# Varying a nanobody against a Bacteroidales zincin protease

The target was a zincin superfamily protease from Bacteroidales, or possibly one domain of it: MRVIENKYLPPAGYGAIMLFGVIFVRTGVKLSPRTIRHEEIHKRQMIEMLVLFFYLWYGIEWLIRLIQYRNRKEAYRNISFEREAYANDELTPYDRTVFAWTKYLKNND

The starting nanobody, numbered sequentially along its chain, was: EVQLLESGGGLVQPGGSLRLSCAASGFTDDDYYDSWVRQAPGKGPEWVSGIDDKYGETYYADSVKGRFTISRDNSKNTLYLQMNSLRAEDTAVYYCARLELEYHGYYKYYRGQGTLVTVSS

This is the structural model for those sequences.
């Protein structure tokens, strides 16, 4: 994962932002290795979804989850992309297959 | 609303020890990464140490590894930095900082007002 330290991005009030598979951090800010692994999983999701379809699907699923859970935090945590990332961000290495996020579309139980 | 308050700074001789505290309030209990960042006079901010919220994994800059220990007491919502074997080059204003996942790939950054640590004979 590319992590670029700089004094311009992200905007004020934020310490880090992930855009298009690259992490930007403000001077003096450092991310935990687990956070970097989390965003690396999203980068792999983006690549296999041709970036545009990643964001499209993410937004659509977030709205669906928001209707299901009626809670913004629960909706976020239950997006299939996020379920995959949270379930596997502690693995070193994560032996990921392409489109692994599809395993997380349905609720378990 | 959200607040980080540092304490425990002061004047100490080389080889001495100090323990810094950072009280956190007003935060939601969600994915966050707590750290200590220091800024020496005329220098840019330098990350010193961090602790991950999920498993409590700790990380240190090479310049402090073996001498500083970061810890957190979740019952008191307080972050600590134990500084041992202090050197003159450790003189700086020490800030506690929190990166909080706000939304998909966006990490909000909070920093306290700082506490001065002076290491001088």
């Amino acid at each position: 994962m590319r992590v670029i330290e700089n004094k311009y991005l992200p905007p004020a009030g934020y310490g880090a932002i992930m855009l298009f598979g690259v992490i930007f951090v403000r001077t003096g800010v450092k991310l935990s290795p687990r956070t970097i692994r989390h965003e690396e999983i999203h980068k792999r999701q983006m690549i296999e979804m041709l970036v545009l379809f990643f964001y499209l699907w993410y937004g659509i699923e977030w709205l669906i989850r928001l209707i299901q859970y009626r809670n913004r935090k629960e909706a976020y945590r239950n997006i299939s992309f996020e379920r995959e990332a949270y379930a596997n961000d502690e693995l070193t290495p994560y032996d990921r297959t392409v489109f692994a996020w599809t395993k997380y579309l349905k609720n378990n139980d | 609303e959200v607040q980080l308050l540092e304490s425990g700074g002061g004047l100490v001789q080389p080889g001495g020890s100090l323990r810094l505290s950072c009280a956190a309030s007003g935060f939601t209990d969600d994915d966050y990464y707590d750290s200590w960042v220091r800024q020496a006079p005329g220098k840019g901010p330098e990350w010193v140490s961090g602790i991950d919220d999920k498993y409590g994994e700790t990380y240190y800059a090479d310049s402090v590894k073996g001498r500083f220990t970061i810890s957190r007491d979740n019952s008191k919502n307080t972050l600590y930095l134990q500084m041992n074997s202090l050197r003159a080059e450790d003189t700086a204003v020490y800030y506690c900082a929190r990166l909080e996942l706000e939304y998909h790939g966006y990490y909000k950054y909070y920093r306290g007002q700082g506490t001065l640590v002076t290491v001088s004979s």

Nothing here was measured: all structures and outcomes are computed predictions.

## The CDR3 and CDR2 loops

The first step combined His104Gly and Tyr107Thr in CDR3, and it seemed to leave predicted affinity lower than for the starting design, the initial reference. Thr107 kept the backbone hydrogen bonds to target Gly15 and Ala16, but lost tyrosine's packing against target Thr35 and its hydrogen bond to Glu39. Gly104 only grazed target Tyr58, where histidine had rested. Both side chains had shrunk, and either could have been responsible.

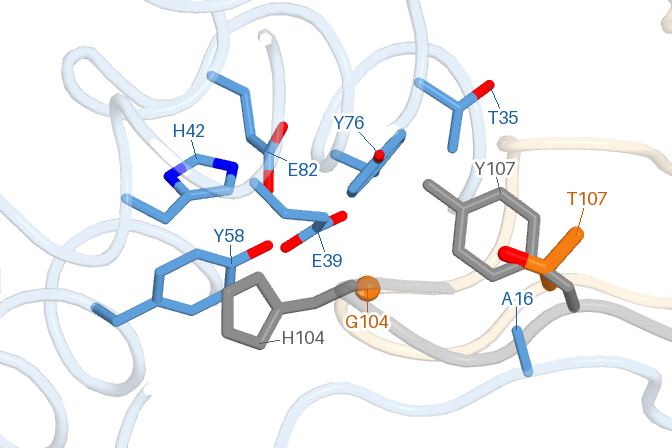
His104Gly and Tyr107Thr, with old side chains in gray, new ones in orange and target residues, including Thr35, Glu39 and Tyr58, in blue. The close-ups each come from a single predicted structure, whose polar contacts are dashed; the text counts only contacts that most of the models share.

With Tyr59Leu in CDR2, modelled binding came out about equal to the reference. Leucine lay against target Pro33 as tyrosine had, suggesting that this nonpolar contact did not need an aromatic ring. The starting design remained the reference.

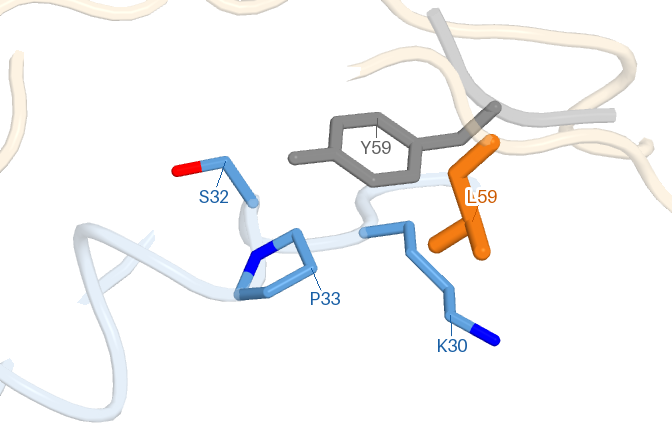
Tyr59Leu beside target Lys30, Ser32 and Pro33.

Predicted affinity went up for the variant carrying Tyr55Asn in CDR2 and Tyr106Leu in CDR3, which became the reference. The binder's Tyr55 had packed against target Arg34 and Glu90 and hydrogen-bonded to the latter, whereas asparagine hardly reached either. Leu106 took over tyrosine's place against target Tyr14 and Ile17, a reasonable setting for a hydrophobic side chain. The contacts did not explain the gain, and neither change could be credited alone.

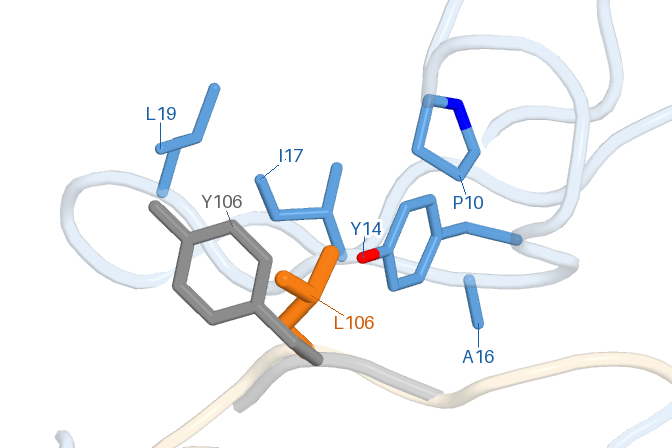
Tyr106Leu among target Pro10, Tyr14, Ile17 and Leu19.

Asp52Tyr, in CDR2, appeared to leave computed affinity lower and was dropped. Aspartate had formed a hydrogen bond with target Ser32 and a salt bridge with Arg34. Tyrosine merely leaned on that arginine, which also lost its salt bridge to binder Asp31. A small, negatively charged residue probably suited this positive spot better than a bulky neutral one.

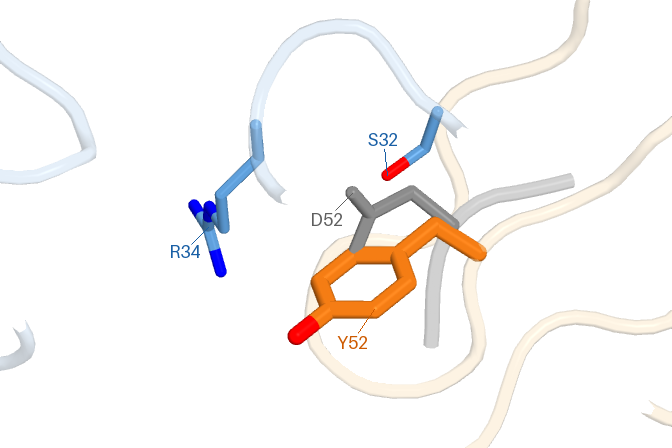
Asp52Tyr next to target Ser32 and Arg34.

With Leu106Met, predicted binding was roughly level with the reference, so leucine stayed. Methionine covered target Tyr14 and Ile17 just as leucine and tyrosine had. This patch seemed to accept hydrophobic side chains of several shapes.

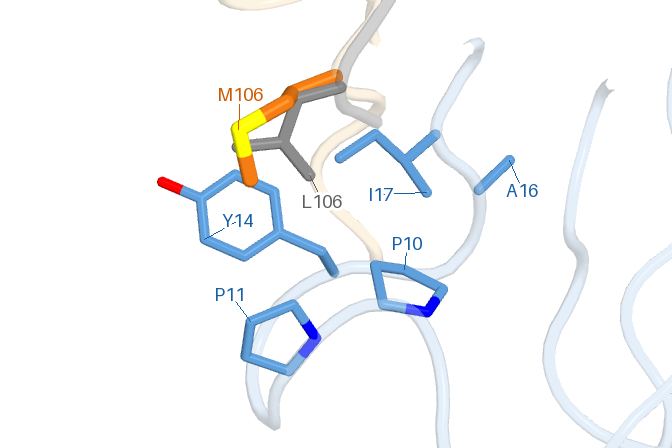
Leu106Met with target Pro10, Tyr14 and Ile17.

Predicted affinity fell when Leu99Asp and Tyr107Ser were made together in CDR3, and neither was kept. Leu99 had nestled against target Gly15, Val29 and Leu31, while aspartate made only glancing contact, as might be expected of a charge on a greasy surface. Ser107 preserved the backbone pairing but no longer reached target Thr35 or Glu39. Both losses plausibly mattered, and a new salt bridge from binder Glu100 to target Lys73 did not rescue the variant.

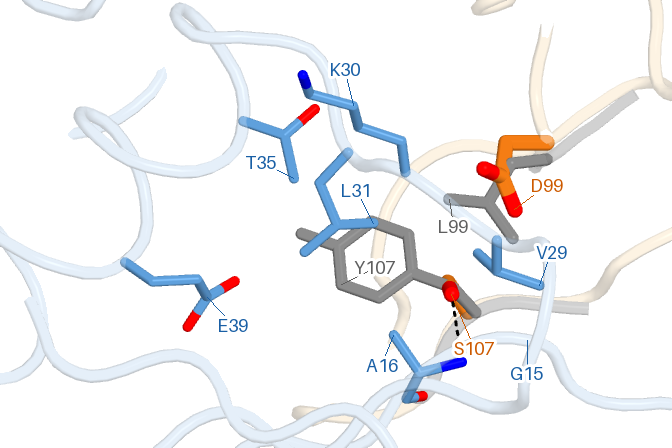
Leu99Asp and Tyr107Ser with target Ala16, Val29, Leu31, Thr35 and Glu39.

## CDR1 and CDR2 around target Pro33 and Arg34

Pairing Asn55Phe with Tyr59Phe seemed to lower modelled affinity, so the reference stood. Phe55 packed against target Glu90, which asparagine had scarcely touched, and Phe59 retained the contact with target Pro33. Covering a carboxylate with a nonpolar ring may have been costly, although the missing hydroxyl at position 59 could not be ruled out.

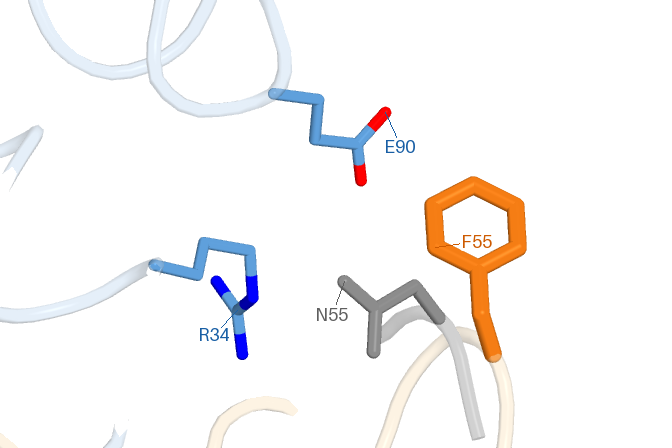
Asn55Phe near target Arg34 and Glu90.

With Thr28Gln and Tyr33Gln in CDR1, computed binding came out much like that of the reference, and the pair was set aside. Neither residue at position 28 made lasting contact with the target. Gln33 gave up tyrosine's contact with target Lys30, stayed against Leu31 and Ser32, and added hydrogen bonds to Thr35 and the Ser32 backbone. Such bonds replace ones made with water, which may be why no net benefit appeared.

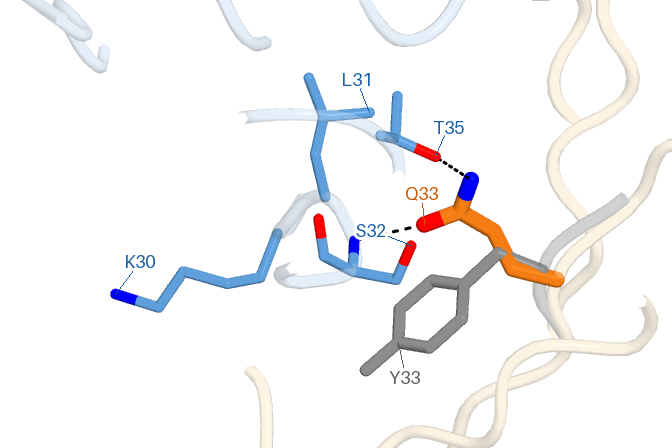
Tyr33Gln alongside target Lys30, Leu31, Ser32 and Thr35.

Predicted affinity for the Asn55Asp variant stayed about the same, and asparagine was retained. Asparagine had brushed target Arg34 and Glu90, and aspartate only brushed Arg34 and Arg37. The new charge was probably too loosely engaged to profit from those arginines.

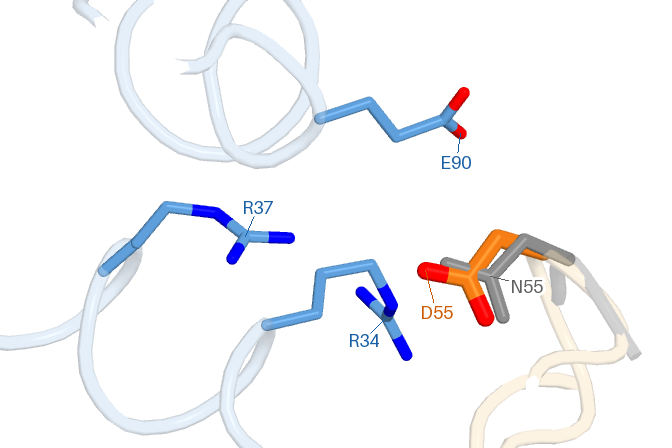
Asn55Asp near target Arg34, Arg37 and Glu90.

## Side chains facing the target's helices

His104Ala, in CDR3, appeared to leave expected affinity about where it was and was not adopted. In the reference, histidine touched target His42 and Tyr58 and hydrogen-bonded to Glu82. Alanine kept only the Tyr58 contact, which suggested that histidine's other interactions contributed little overall.

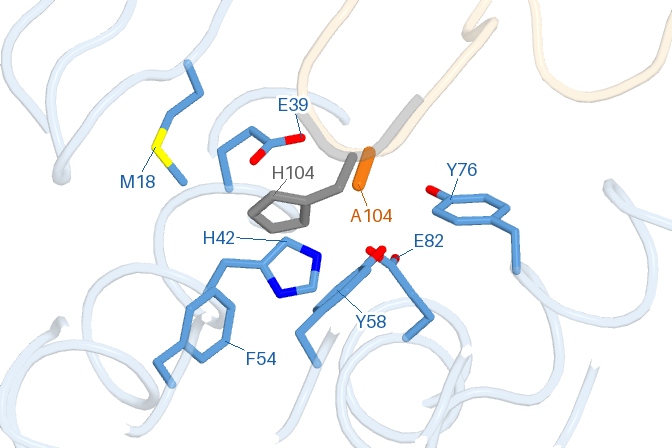
His104Ala with target His42, Tyr58 and Glu82.

With Tyr59Leu, now tried alongside the retained Asn55 and Leu106, predicted binding again roughly matched the reference. Either side chain sat against target Pro33, supporting the idea that the contact mattered more than the ring, if it mattered much at all. Tyrosine stayed.

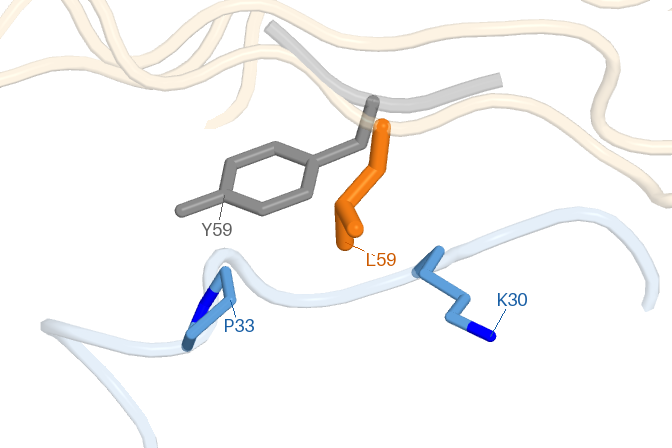
Tyr59Leu with target Lys30 and Pro33.

Predicted affinity went down for Tyr107Asp, which was discarded. The backbone hydrogen bonds to target Gly15 and Ala16 survived, but packing against Thr35 and Glu39 disappeared. Where tyrosine had offered target Glu39 a hydrogen bond, aspartate brought a like charge close. Because this change was made alone, it showed that the side chain mattered in the model, probably through both lost contact and repulsion.

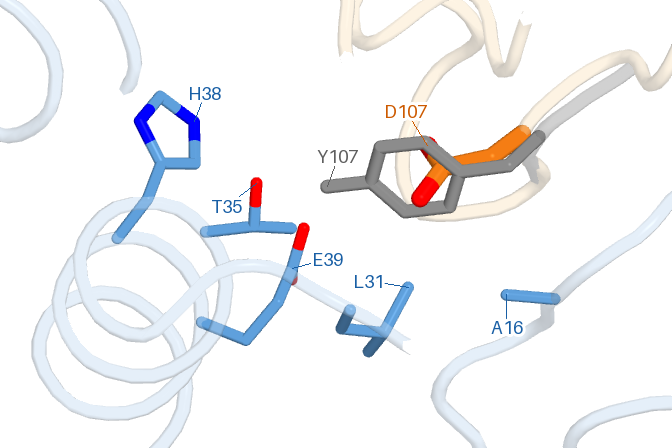
Tyr107Asp facing target Ala16, Thr35 and Glu39.

## CDR3 and the target's aromatic residues

Lys108Tyr seemed to leave modelled affinity higher, and this variant became the reference. Both residues lay against target Tyr14, but a ring offers an aromatic neighbour a broader, more rigid surface than lysine does. Other contacts shifted too: binder Leu101 met target Tyr86, and binder Glu102 and Tyr103 met target Tyr76, while binder Leu99 lost target Val29 and Leu31. The benefit may therefore have been partly indirect.

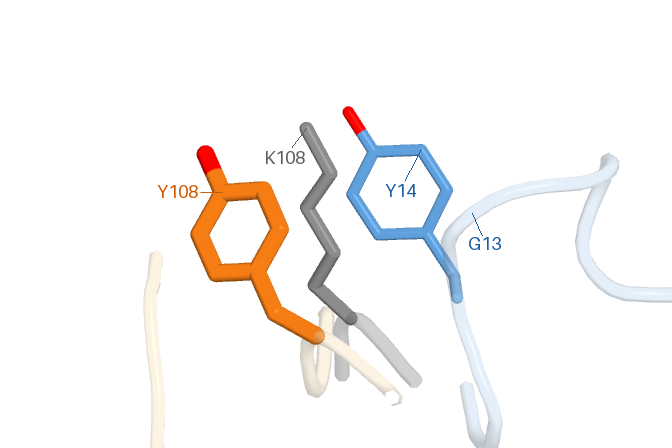
Lys108Tyr beside target Gly13 and Tyr14.

With His104Phe and the reversal Tyr108Lys, computed binding came out about equal to the reference, which was kept. Histidine in that reference had hydrogen-bonded to target Tyr58 and Trp62 and packed against both, as well as Tyr76. Phenylalanine instead settled among target Met46, Phe54, Tyr55 and Tyr58, while Lys108 still touched target Tyr14. Since lysine had been the less favored residue in the previous step, the tie hinted that Phe104 made up the difference.

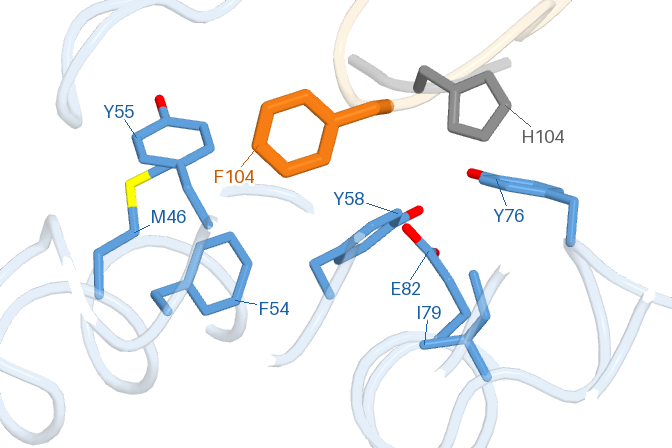
His104Phe among target Met46, Phe54, Tyr55 and Tyr58.

Predicted affinity dropped for Glu102Tyr combined with Tyr107Ser, and neither was carried forward. Serine again lost the contacts with target Thr35 and Glu39. Glu102 had rested on target Tyr76, and its replacement made a backbone hydrogen bond there while packing against target Ala16, Thr35 and Glu39, the former partners of Tyr107. A ring supplied from another position was apparently no substitute, perhaps because it did not restore the hydrogen bond to Glu39.

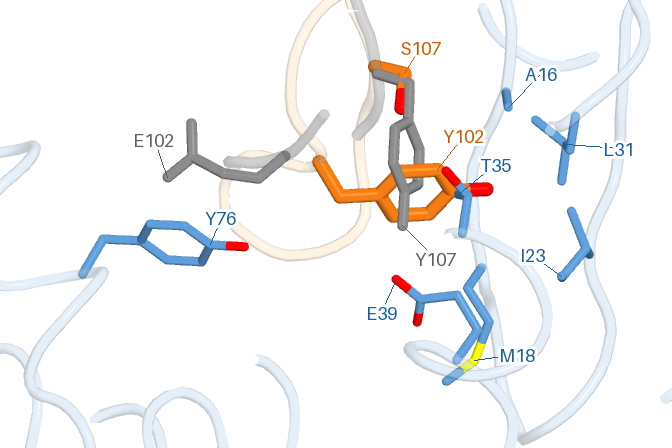
Glu102Tyr and Tyr107Ser with target Ala16, Thr35, Glu39 and Tyr76.

Leu101Pro together with His104Phe appeared to raise predicted affinity, and both were kept. Pro101 rested on target Tyr76, whereas leucine had touched Tyr86. Phe104 traded histidine's contacts with target Trp62 and Tyr76 for a seat against target Tyr55, Tyr58 and Gly59, with a backbone hydrogen bond to Tyr58. In CDR1, binder Asp29 gained a salt bridge to target Arg77. Proline may have stiffened the loop while phenylalanine filled a nonpolar patch, but this step did not separate their effects.

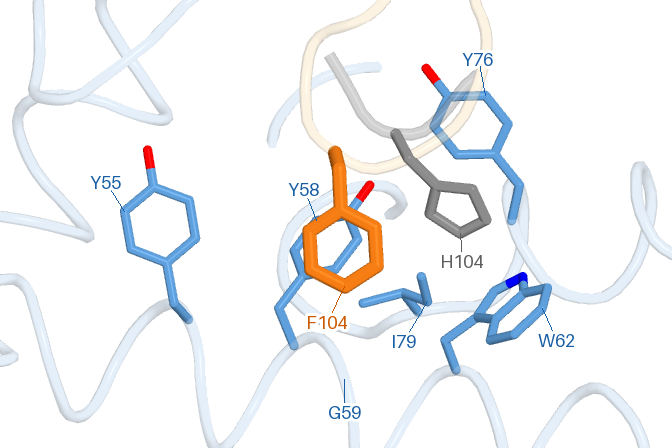
His104Phe with target Tyr55, Tyr58, Gly59 and Trp62.

## The whole interface

The best design carried Tyr55Asn, Leu101Pro, His104Phe, Tyr106Leu and Lys108Tyr. It ranked far above the start in predicted binding, and its interface was modelled with confidence.

Its sequence was: EVQLLESGGGLVQPGGSLRLSCAASGFTDDDYYDSWVRQAPGKGPEWVSGIDDKNGETYYADSVKGRFTISRDNSKNTLYLQMNSLRAEDTAVYYCARLEPEYFGLYYYYRGQGTLVTVSS

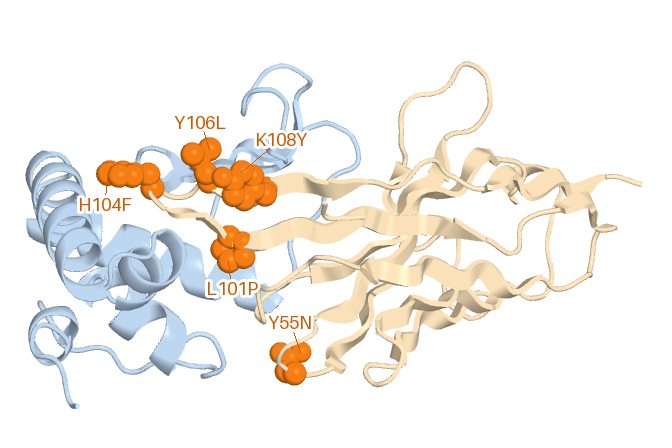
The final complex, with the target in pale blue, the binder in pale orange and side chains that differ from the start as orange spheres.

The predictions favored a CDR3 whose backbone paired with target Gly13, Gly15, Ala16 and Met18 through binder positions 105, 107 and 109. The clearest side-chain preference was tyrosine at 107, reaching target Thr35 and Glu39. Around target Tyr14, the models favored tyrosine at 108 and accepted leucine or methionine at 106. Proline at 101 and phenylalanine at 104 were favored as a pair against the target's aromatic helices.

Outside CDR3, the favored design met target Arg34, Lys73 and Arg77 with aspartates at 29, 30, 31 and 52, of which only the last was varied. Position 59 tolerated leucine, and position 55 did about equally well with asparagine or aspartate.

The predictions argued against a short or acidic residue at 107 and against trading Asp52 for a bulky neutral ring. More tentatively, since these were judged only in paired changes, they also disfavored an acidic residue at the hydrophobic position 99 and an aromatic ring at binder position 55.